# Designing an antibody against MlaB

The target is the MlaB component of an Aureimonas Mla ABC-type transporter: MTSPAAHLVLDGSYDLSGLVVLREDLMRAAGETVDGVLHLDMGGVGAADVGFVQLLLSLDVSLAASGRRLTATASEAVRALFERCGAPLPAVS

The starting Fv, with heavy (HC) and light (LC) chains each numbered sequentially, is: VH: QVQLQQSGPELVKPGVSVKISCKASGYTFSGYKIYWVKQRPGQGLEWIGWIDLNSGDTKYNEKFKGKATLTADTSSSTASMQLSSLTSEDSAVYFCARRGQHDLEYWGQGTSVTVSS VL: DIVLTQSPASLAVSLGQRATISCRASESLLKGDVNFLNWYQQKPGQPPKLLIYRASFLASGIPARFSGSGSRTDFTLTINPVEADDVATYYCQQSKSQSITFGSGTKLEIK

A model of the two together, with the target as the first chain:
Amino acid sequence: MTSPAAHLVLDGSYDLSGLVVLREDLMRAAGETVDGVLHLDMGGVGAADVGFVQLLLSLDVSLAASGRRLTATASEAVRALFERCGAPLPAVS
Amino acid sequence: QVQLQQSGPELVKPGVSVKISCKASGYTFSGYKIYWVKQRPGQGLEWIGWIDLNSGDTKYNEKFKGKATLTADTSSSTASMQLSSLTSEDSAVYFCARRGQHDLEYWGQGTSVTVSS
Amino acid sequence: DIVLTQSPASLAVSLGQRATISCRASESLLKGDVNFLNWYQQKPGQPPKLLIYRASFLASGIPARFSGSGSRTDFTLTINPVEADDVATYYCQQSKSQSITFGSGTKLEIK
């Protein structure tokens, strides 16, 4: 069984100062997908801001343009944040 | 590349406190929580709590509230755990761990605490 | 808290044979399409090492003779074939909750 490289855990709080590095991690993980799906485990995300929402929406668009998909598991904090921003979570489970 | 280096072994008397440190290096932003796990000799793994190095937020196993206090110094990427009012039940190896890309992939080497009179 | 019940507590297996370890959760670990159940190996004097994540995915560098299966509340770690290097204690662990928990452990020995 080959471990898929398309799974990335996000754990803790994400502020503006960390978003560049996060974007790089997400793009790297997306480039390693075998089945065209990137899954973000965000169940452990505590605090985040609107920049985090914009990053994930931008990633979702970028993946869709290349025929890939973004899916996610979200904490209540993340769900509430997307709702406040009026933005759809990527295919949430 | 990612490493968790724990402070050295502790031999202490009952009733005192001890502080164990865990320094993260080679760190990425994919995971900010440091998890603490207890293992008594010949026993299983027991989650104590976690601390978010970025925000300082904590969560504790109810069993360890009042026993363990988690702190973090974000500038040095160091998490610490203080164990108070030590008894022989606190004699154990204590691990720090961090979630990597998939889950708890990175573990410190363990810190042995021996409580003896 | 989510309770994880492992069985057996210890297991003796001949080299080259199959070892099977069970983990049962007190509530479903399925959220969406994902089972939040991991397996760890711990050799004496070492920290735990991640073997399997999300019930069935092999962690980096782990040999293919380790596999995980199951869903919801019932999960299995299979080692086939068992090698001498596999003498260790095995733990399941759930990450569905931010209050993570571990199973009680299964000690594997060579007979």

Every structure and binding outcome here is predicted, and none is measured.

## Trial 1

In CDR-H1, HC Tyr32 packs against target Tyr14 and pairs backbones with Asp11. True or false: with HC Tyr32Thr, the binder is predicted to bind less well than the starting design.

False; modelled binding is about equal. The pose shifts, and threonine keeps the pairing while trading ring packing for a hydrogen bond to target Ser13's backbone, apparently an even exchange.

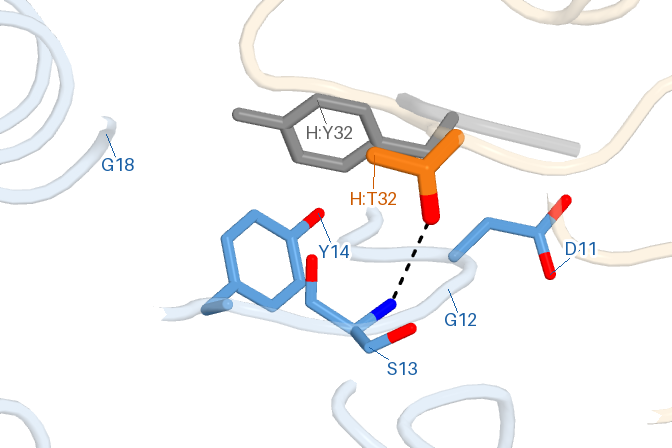
HC Tyr32Thr near target Asp11, Ser13 and Tyr14, with the old side chain gray, the new orange and the target blue. Dashes in these pictures mark polar contacts in a single prediction; only those that persist from model to model count as bonds in the text.

## Trial 2

HC Tyr32 still meets target Tyr14. In CDR-L1, LC Asp33 grazes target Ser93, and LC Phe36 lies against Asp41 and Thr73. What does HC Tyr32Trp + LC Asp33Glu + LC Phe36Tyr do to binding?

It strengthens predicted binding, making this the running best. Tryptophan preserves the old contacts, glutamate makes no lasting ones, and tyrosine hydrogen-bonds to target His7 and Asp41. Its hydroxyl plausibly suits these polar neighbours, though no change is tested alone.

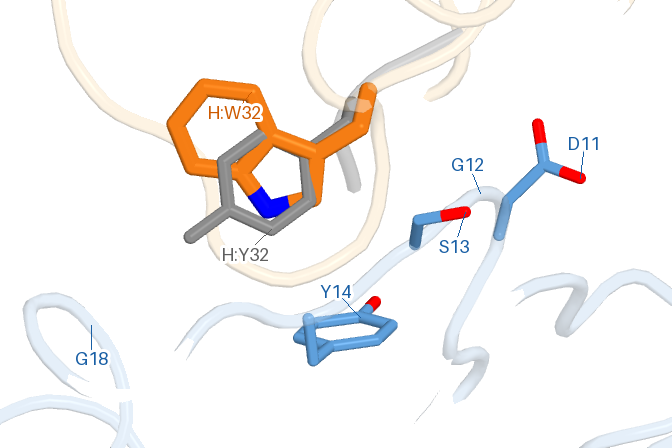
HC Tyr32Trp near target Asp11 and Tyr14.

## Trial 3

LC Val34, in CDR-L1, now rests against target His7. How would binding shift if the binder took on LC Val34Glu?

It would likely weaken. Glutamate finds no stable partner, the pose moves, and HC Phe29 loses contact with target Leu8 and Tyr14. Valine's packing may help steady this arrangement.

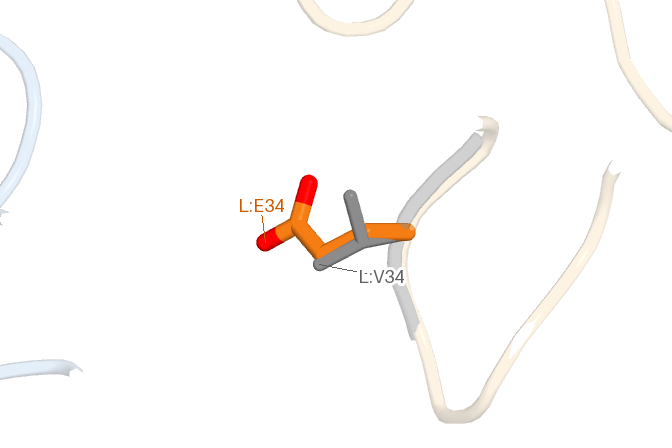
LC Val34Glu, with the old binder laid onto the new pose and no target residue close enough to draw.

## Trial 4

HC Gly31 brushes target Asp11, HC Tyr35 hydrogen-bonds to it, and HC Gln101 in CDR-H3 packs against target Leu8. True or false: with HC Gly31Leu + Tyr35Ser + Gln101Asn, predicted binding falls below the running best.

True, and by far. No reliable pose emerges. Leucine might crowd Asp11, while the shorter serine and asparagine might not reach their partners.

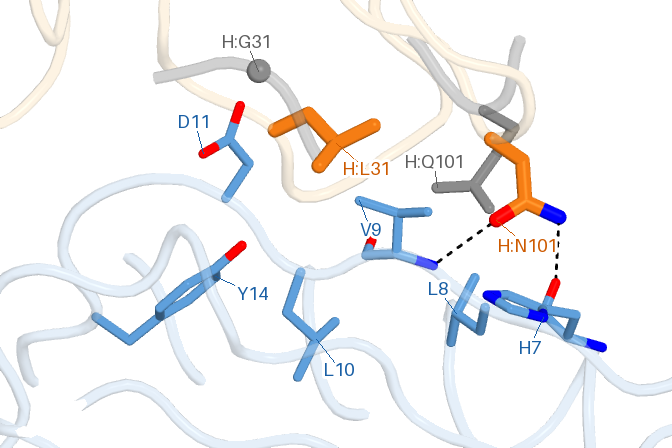
HC Gln101Asn and Gly31Leu near target Leu8, Val9 and Asp11.

## Trial 5

HC Trp32 contacts target Asp11 and Tyr14, HC Gln101 meets Leu8, and LC Ser97 in CDR-L3 has no regular partner. What does HC Trp32Asn + HC Gln101Arg + LC Ser97Asp do to binding?

It weakens modelled binding. Arginine adds a salt bridge to target Glu32, and aspartate stays unengaged. Asparagine bonds to target Ser13's backbone but gives up both the Tyr14 packing and the Asp11 backbone pairing, which may outweigh the gains.

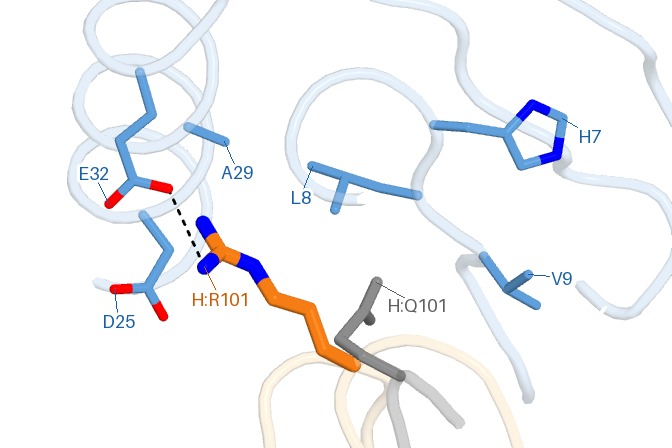
HC Gln101Arg near target Leu8 and Glu32.

## Trial 6

LC Lys31, in CDR-L1, leans on target Thr73. How would binding shift with LC Lys31Arg?

It would probably weaken. Arginine keeps both the charge and the contact, so local chemistry explains little. Elsewhere, LC Arg54 loses its hydrogen bond to target His7's backbone.

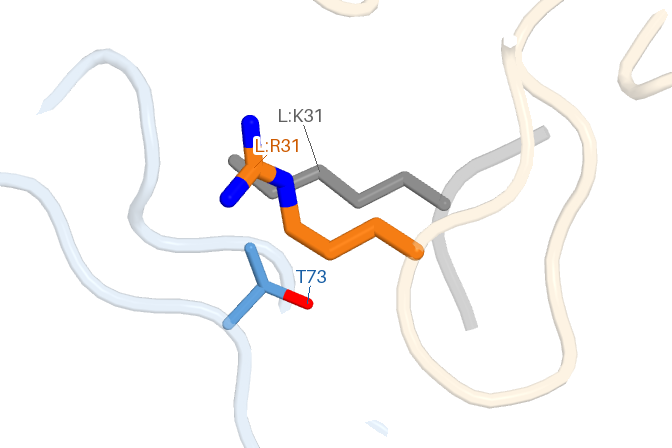
LC Lys31Arg beside target Thr73.

## Trial 7

HC Ser30, in CDR-H1, packs against target Val9 and pairs backbones with Asp11. True or false: HC Ser30Thr is expected to bind less well than the running best.

True, it is predicted to bind less well. The pose shifts, threonine holds no lasting contact, and neighbouring HC Phe29 leaves target Leu8. Even an extra methyl may be too much here.

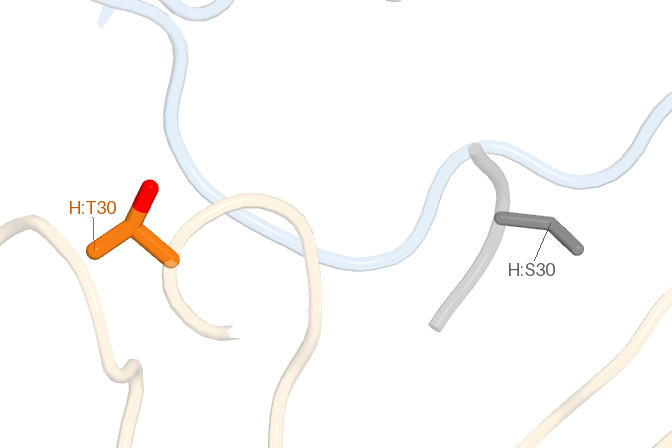
HC Ser30Thr, with the old binder laid onto the new pose and no target residue within drawing range.

## Trial 8

HC Ser30 and CDR-H3's HC Arg99 both contact target Val9 and Asp11, the arginine forming a salt bridge. Framework residue LC Tyr53 skims target Pro4. What does HC Ser30Arg + HC Arg99Asp + LC Tyr53Phe do to binding?

It greatly weakens predicted binding, leaving no dependable pose. Placing a negative charge opposite Asp11 is a likely cause, though bulk at HC position 30 could contribute.

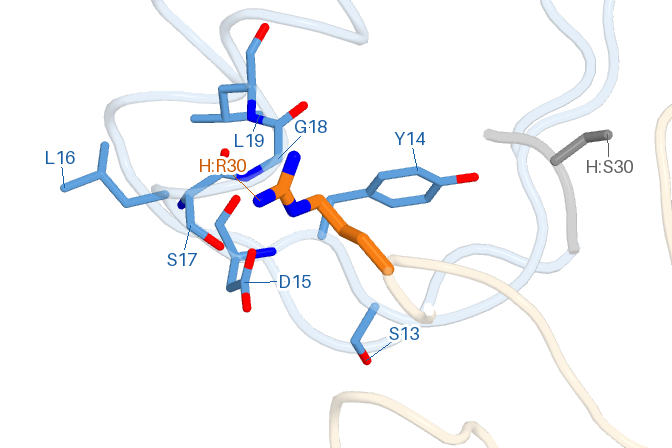
HC Ser30Arg, laid onto the earlier design's pose, near target Ser13, Tyr14 and Asp15.

## Trial 9

HC Asp52, in CDR-H2, sits against target Gly12 and hydrogen-bonds to Ser13's backbone and side chain. How would binding shift with HC Asp52Ser?

It would likely weaken sharply, as no convincing pose is found. Serine's short hydroxyl probably cannot replace the carboxylate's grip on this loop.

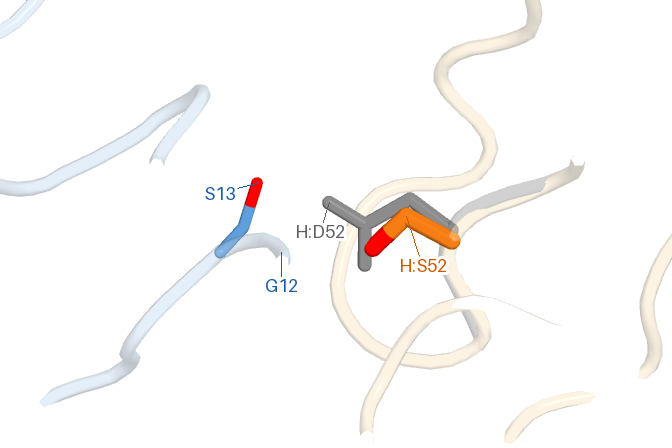
HC Asp52Ser, laid onto the earlier design's pose, beside target Gly12 and Ser13.

## Trial 10

HC Phe29 nestles among target Leu8, Leu10, Leu22 and Asp25, with a backbone bond to Tyr14. HC Gly31 brushes target Asp11, and HC Gln101 meets Leu8. True or false: with HC Phe29Asn + Gly31Asn + Gln101Arg, predicted binding drops.

False; modelled binding improves, giving a new running best. The pose shifts and HC Asn29 largely withdraws, but HC Asn31 hydrogen-bonds to target Tyr14 and the Val9 and Asp11 backbones. HC Arg101 pairs backbones with target Val9 and forms a salt bridge with Glu32. Together, these bonds may more than repay the lost aromatic packing.

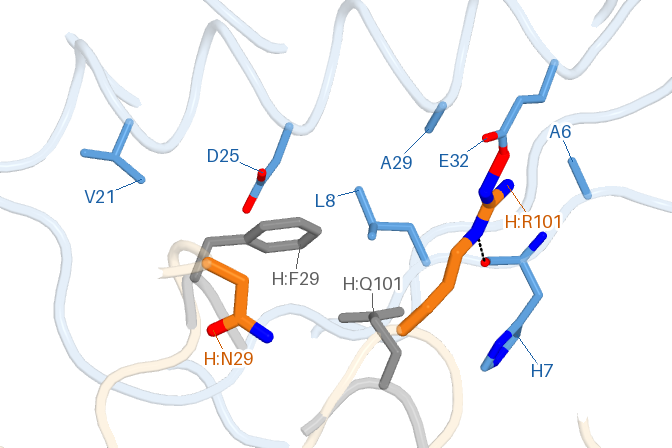
HC Gln101Arg and Phe29Asn near target Leu8, Val21, Asp25 and Glu32.

## Trial 11

LC Lys31 still leans on target Thr73. What does LC Lys31Glu do to binding?

Nothing notable; predicted binding holds steady, and the running best stays. Glutamate only grazes Thr73, suggesting that neither this packing nor the positive charge matters much here.

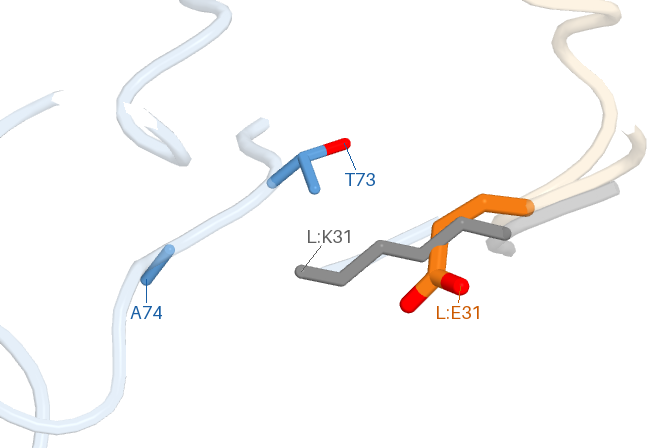
LC Lys31Glu near target Thr73 and Ala74.

## Trial 12

In the current pose, LC Val34 has no consistent target contact. How would binding shift if the binder took on LC Val34Glu?

It would probably strengthen, and the change is kept. Glutamate hydrogen-bonds to target His7, while HC His102, LC Tyr53 and LC Phe57 close around that histidine. Unlike in trial 3, there is no valine packing to sacrifice, and the altered pose seems to bring His7 within glutamate's reach.

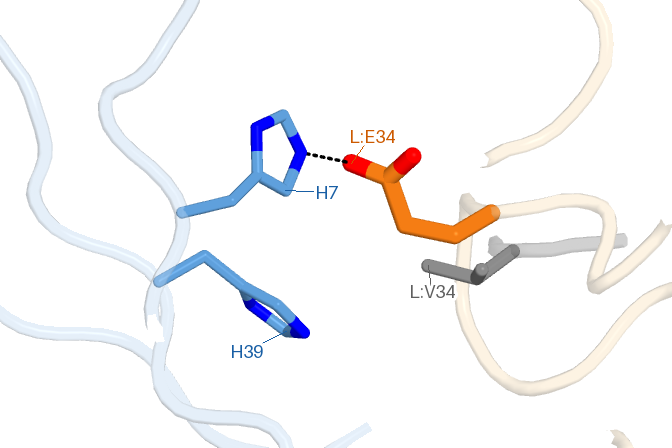
LC Val34Glu near target His7 and His39.

## Trial 13

HC Trp32 packs against target Tyr14 and pairs backbones with Asp11. True or false: with HC Trp32Thr, predicted binding falls below the running best.

False; modelled binding improves, and threonine is carried forward. It retains the pairing and bonds to target Ser13's backbone, while HC Ser30 now packs against Tyr14. Threonine brought no gain in trial 1, so the remodelled loop, with HC Asn31 engaging Tyr14, may be what makes a ring dispensable.

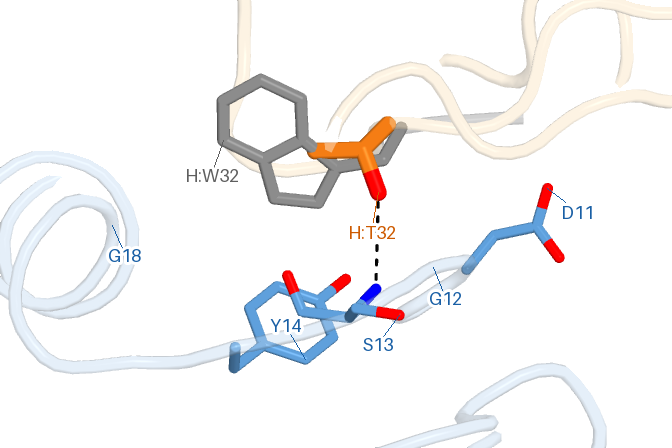
HC Trp32Thr near target Asp11, Ser13 and Tyr14.

## Trial 14

HC Ser30 sits against target Tyr14, Val21 and Leu22 and hydrogen-bonds to Asp25. HC Thr32 bonds to the target's Asp11 and Ser13 backbones, and HC Arg101 engages Leu8, Val9 and Glu32. What does HC Ser30Arg + Thr32Leu + Arg101Glu do to binding?

It weakens predicted binding severely. HC Arg30 forms a salt bridge with target Asp25 but approaches the like-charged Arg28. Leucine loses the Ser13 bond, and glutamate abandons target Val9 and Glu32. Mismatched charges plausibly contribute, though the effects cannot be separated.

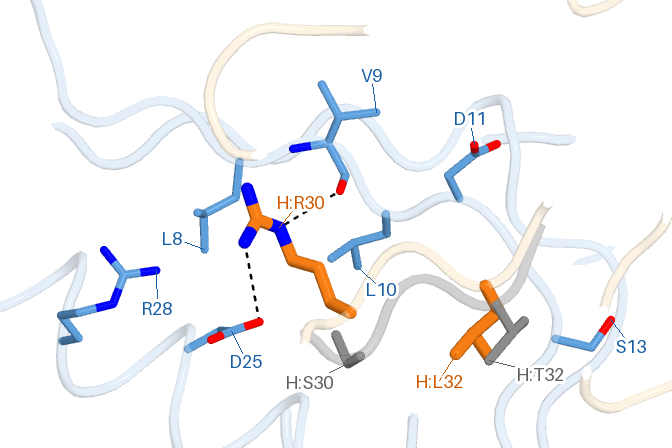
HC Ser30Arg and Thr32Leu near target Asp11, Ser13, Asp25 and Arg28.

## Trial 15

LC Glu33 only just reaches target Ser93. How would binding shift with LC Glu33Tyr?

It would likely weaken. Tyrosine finds no lasting partner, and its neighbour LC Glu34 loses the hydrogen bond to target His7. The ring may unsettle CDR-L1.

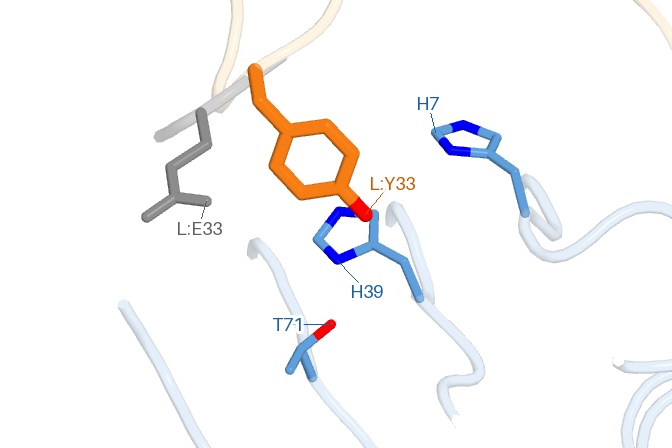
LC Glu33Tyr near target His7, His39 and Thr71.

## The resulting design

The best design comes from trial 13 and is predicted to bind far better than the start. It carries HC Phe29Asn + Gly31Asn + Tyr32Thr + Gln101Arg and LC Asp33Glu + Val34Glu + Phe36Tyr.

Its sequence is: VH: QVQLQQSGPELVKPGVSVKISCKASGYTNSNTKIYWVKQRPGQGLEWIGWIDLNSGDTKYNEKFKGKATLTADTSSSTASMQLSSLTSEDSAVYFCARRGRHDLEYWGQGTSVTVSS VL: DIVLTQSPASLAVSLGQRATISCRASESLLKGEENYLNWYQQKPGQPPKLLIYRASFLASGIPARFSGSGSRTDFTLTINPVEADDVATYYCQQSKSQSITFGSGTKLEIK

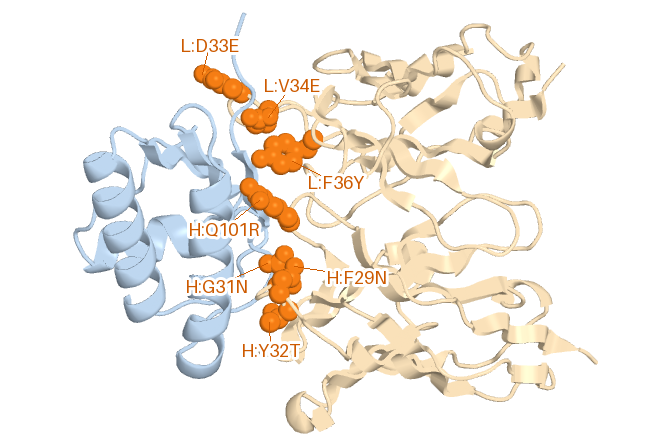
The final complex, with the target pale blue, the binder pale orange and side chains that differ from the start as orange spheres.

## What this target wants

The predictions favor hydrogen bonding along the target's strand and loop from His7 to Tyr14. Compact polar side chains suit CDR-H1: HC Ser30 against the neighbouring helix, with HC Asn31 and Thr32 reaching the target's backbone. HC Asp52's carboxylate holds target Ser13.

Target acids favor positive partners: HC Lys33 and Arg99 at Asp11, supported by HC Tyr35's hydroxyl; HC Arg99 and LC Arg54 at Asp41; and HC Arg101 at Glu32. Target His7 suits aromatic packing from LC Tyr53 and Phe57 and, in the final pose, a hydrogen bond from LC Glu34.

The predictions argue against enlarging HC Ser30, shortening HC Asp52, or introducing LC Arg31 or Tyr33. Acids at HC positions 99 and 101 also look unfavorable, although they appear only alongside other changes. At HC position 32 and LC position 34, the preferred side chain depends on how the surrounding loops sit.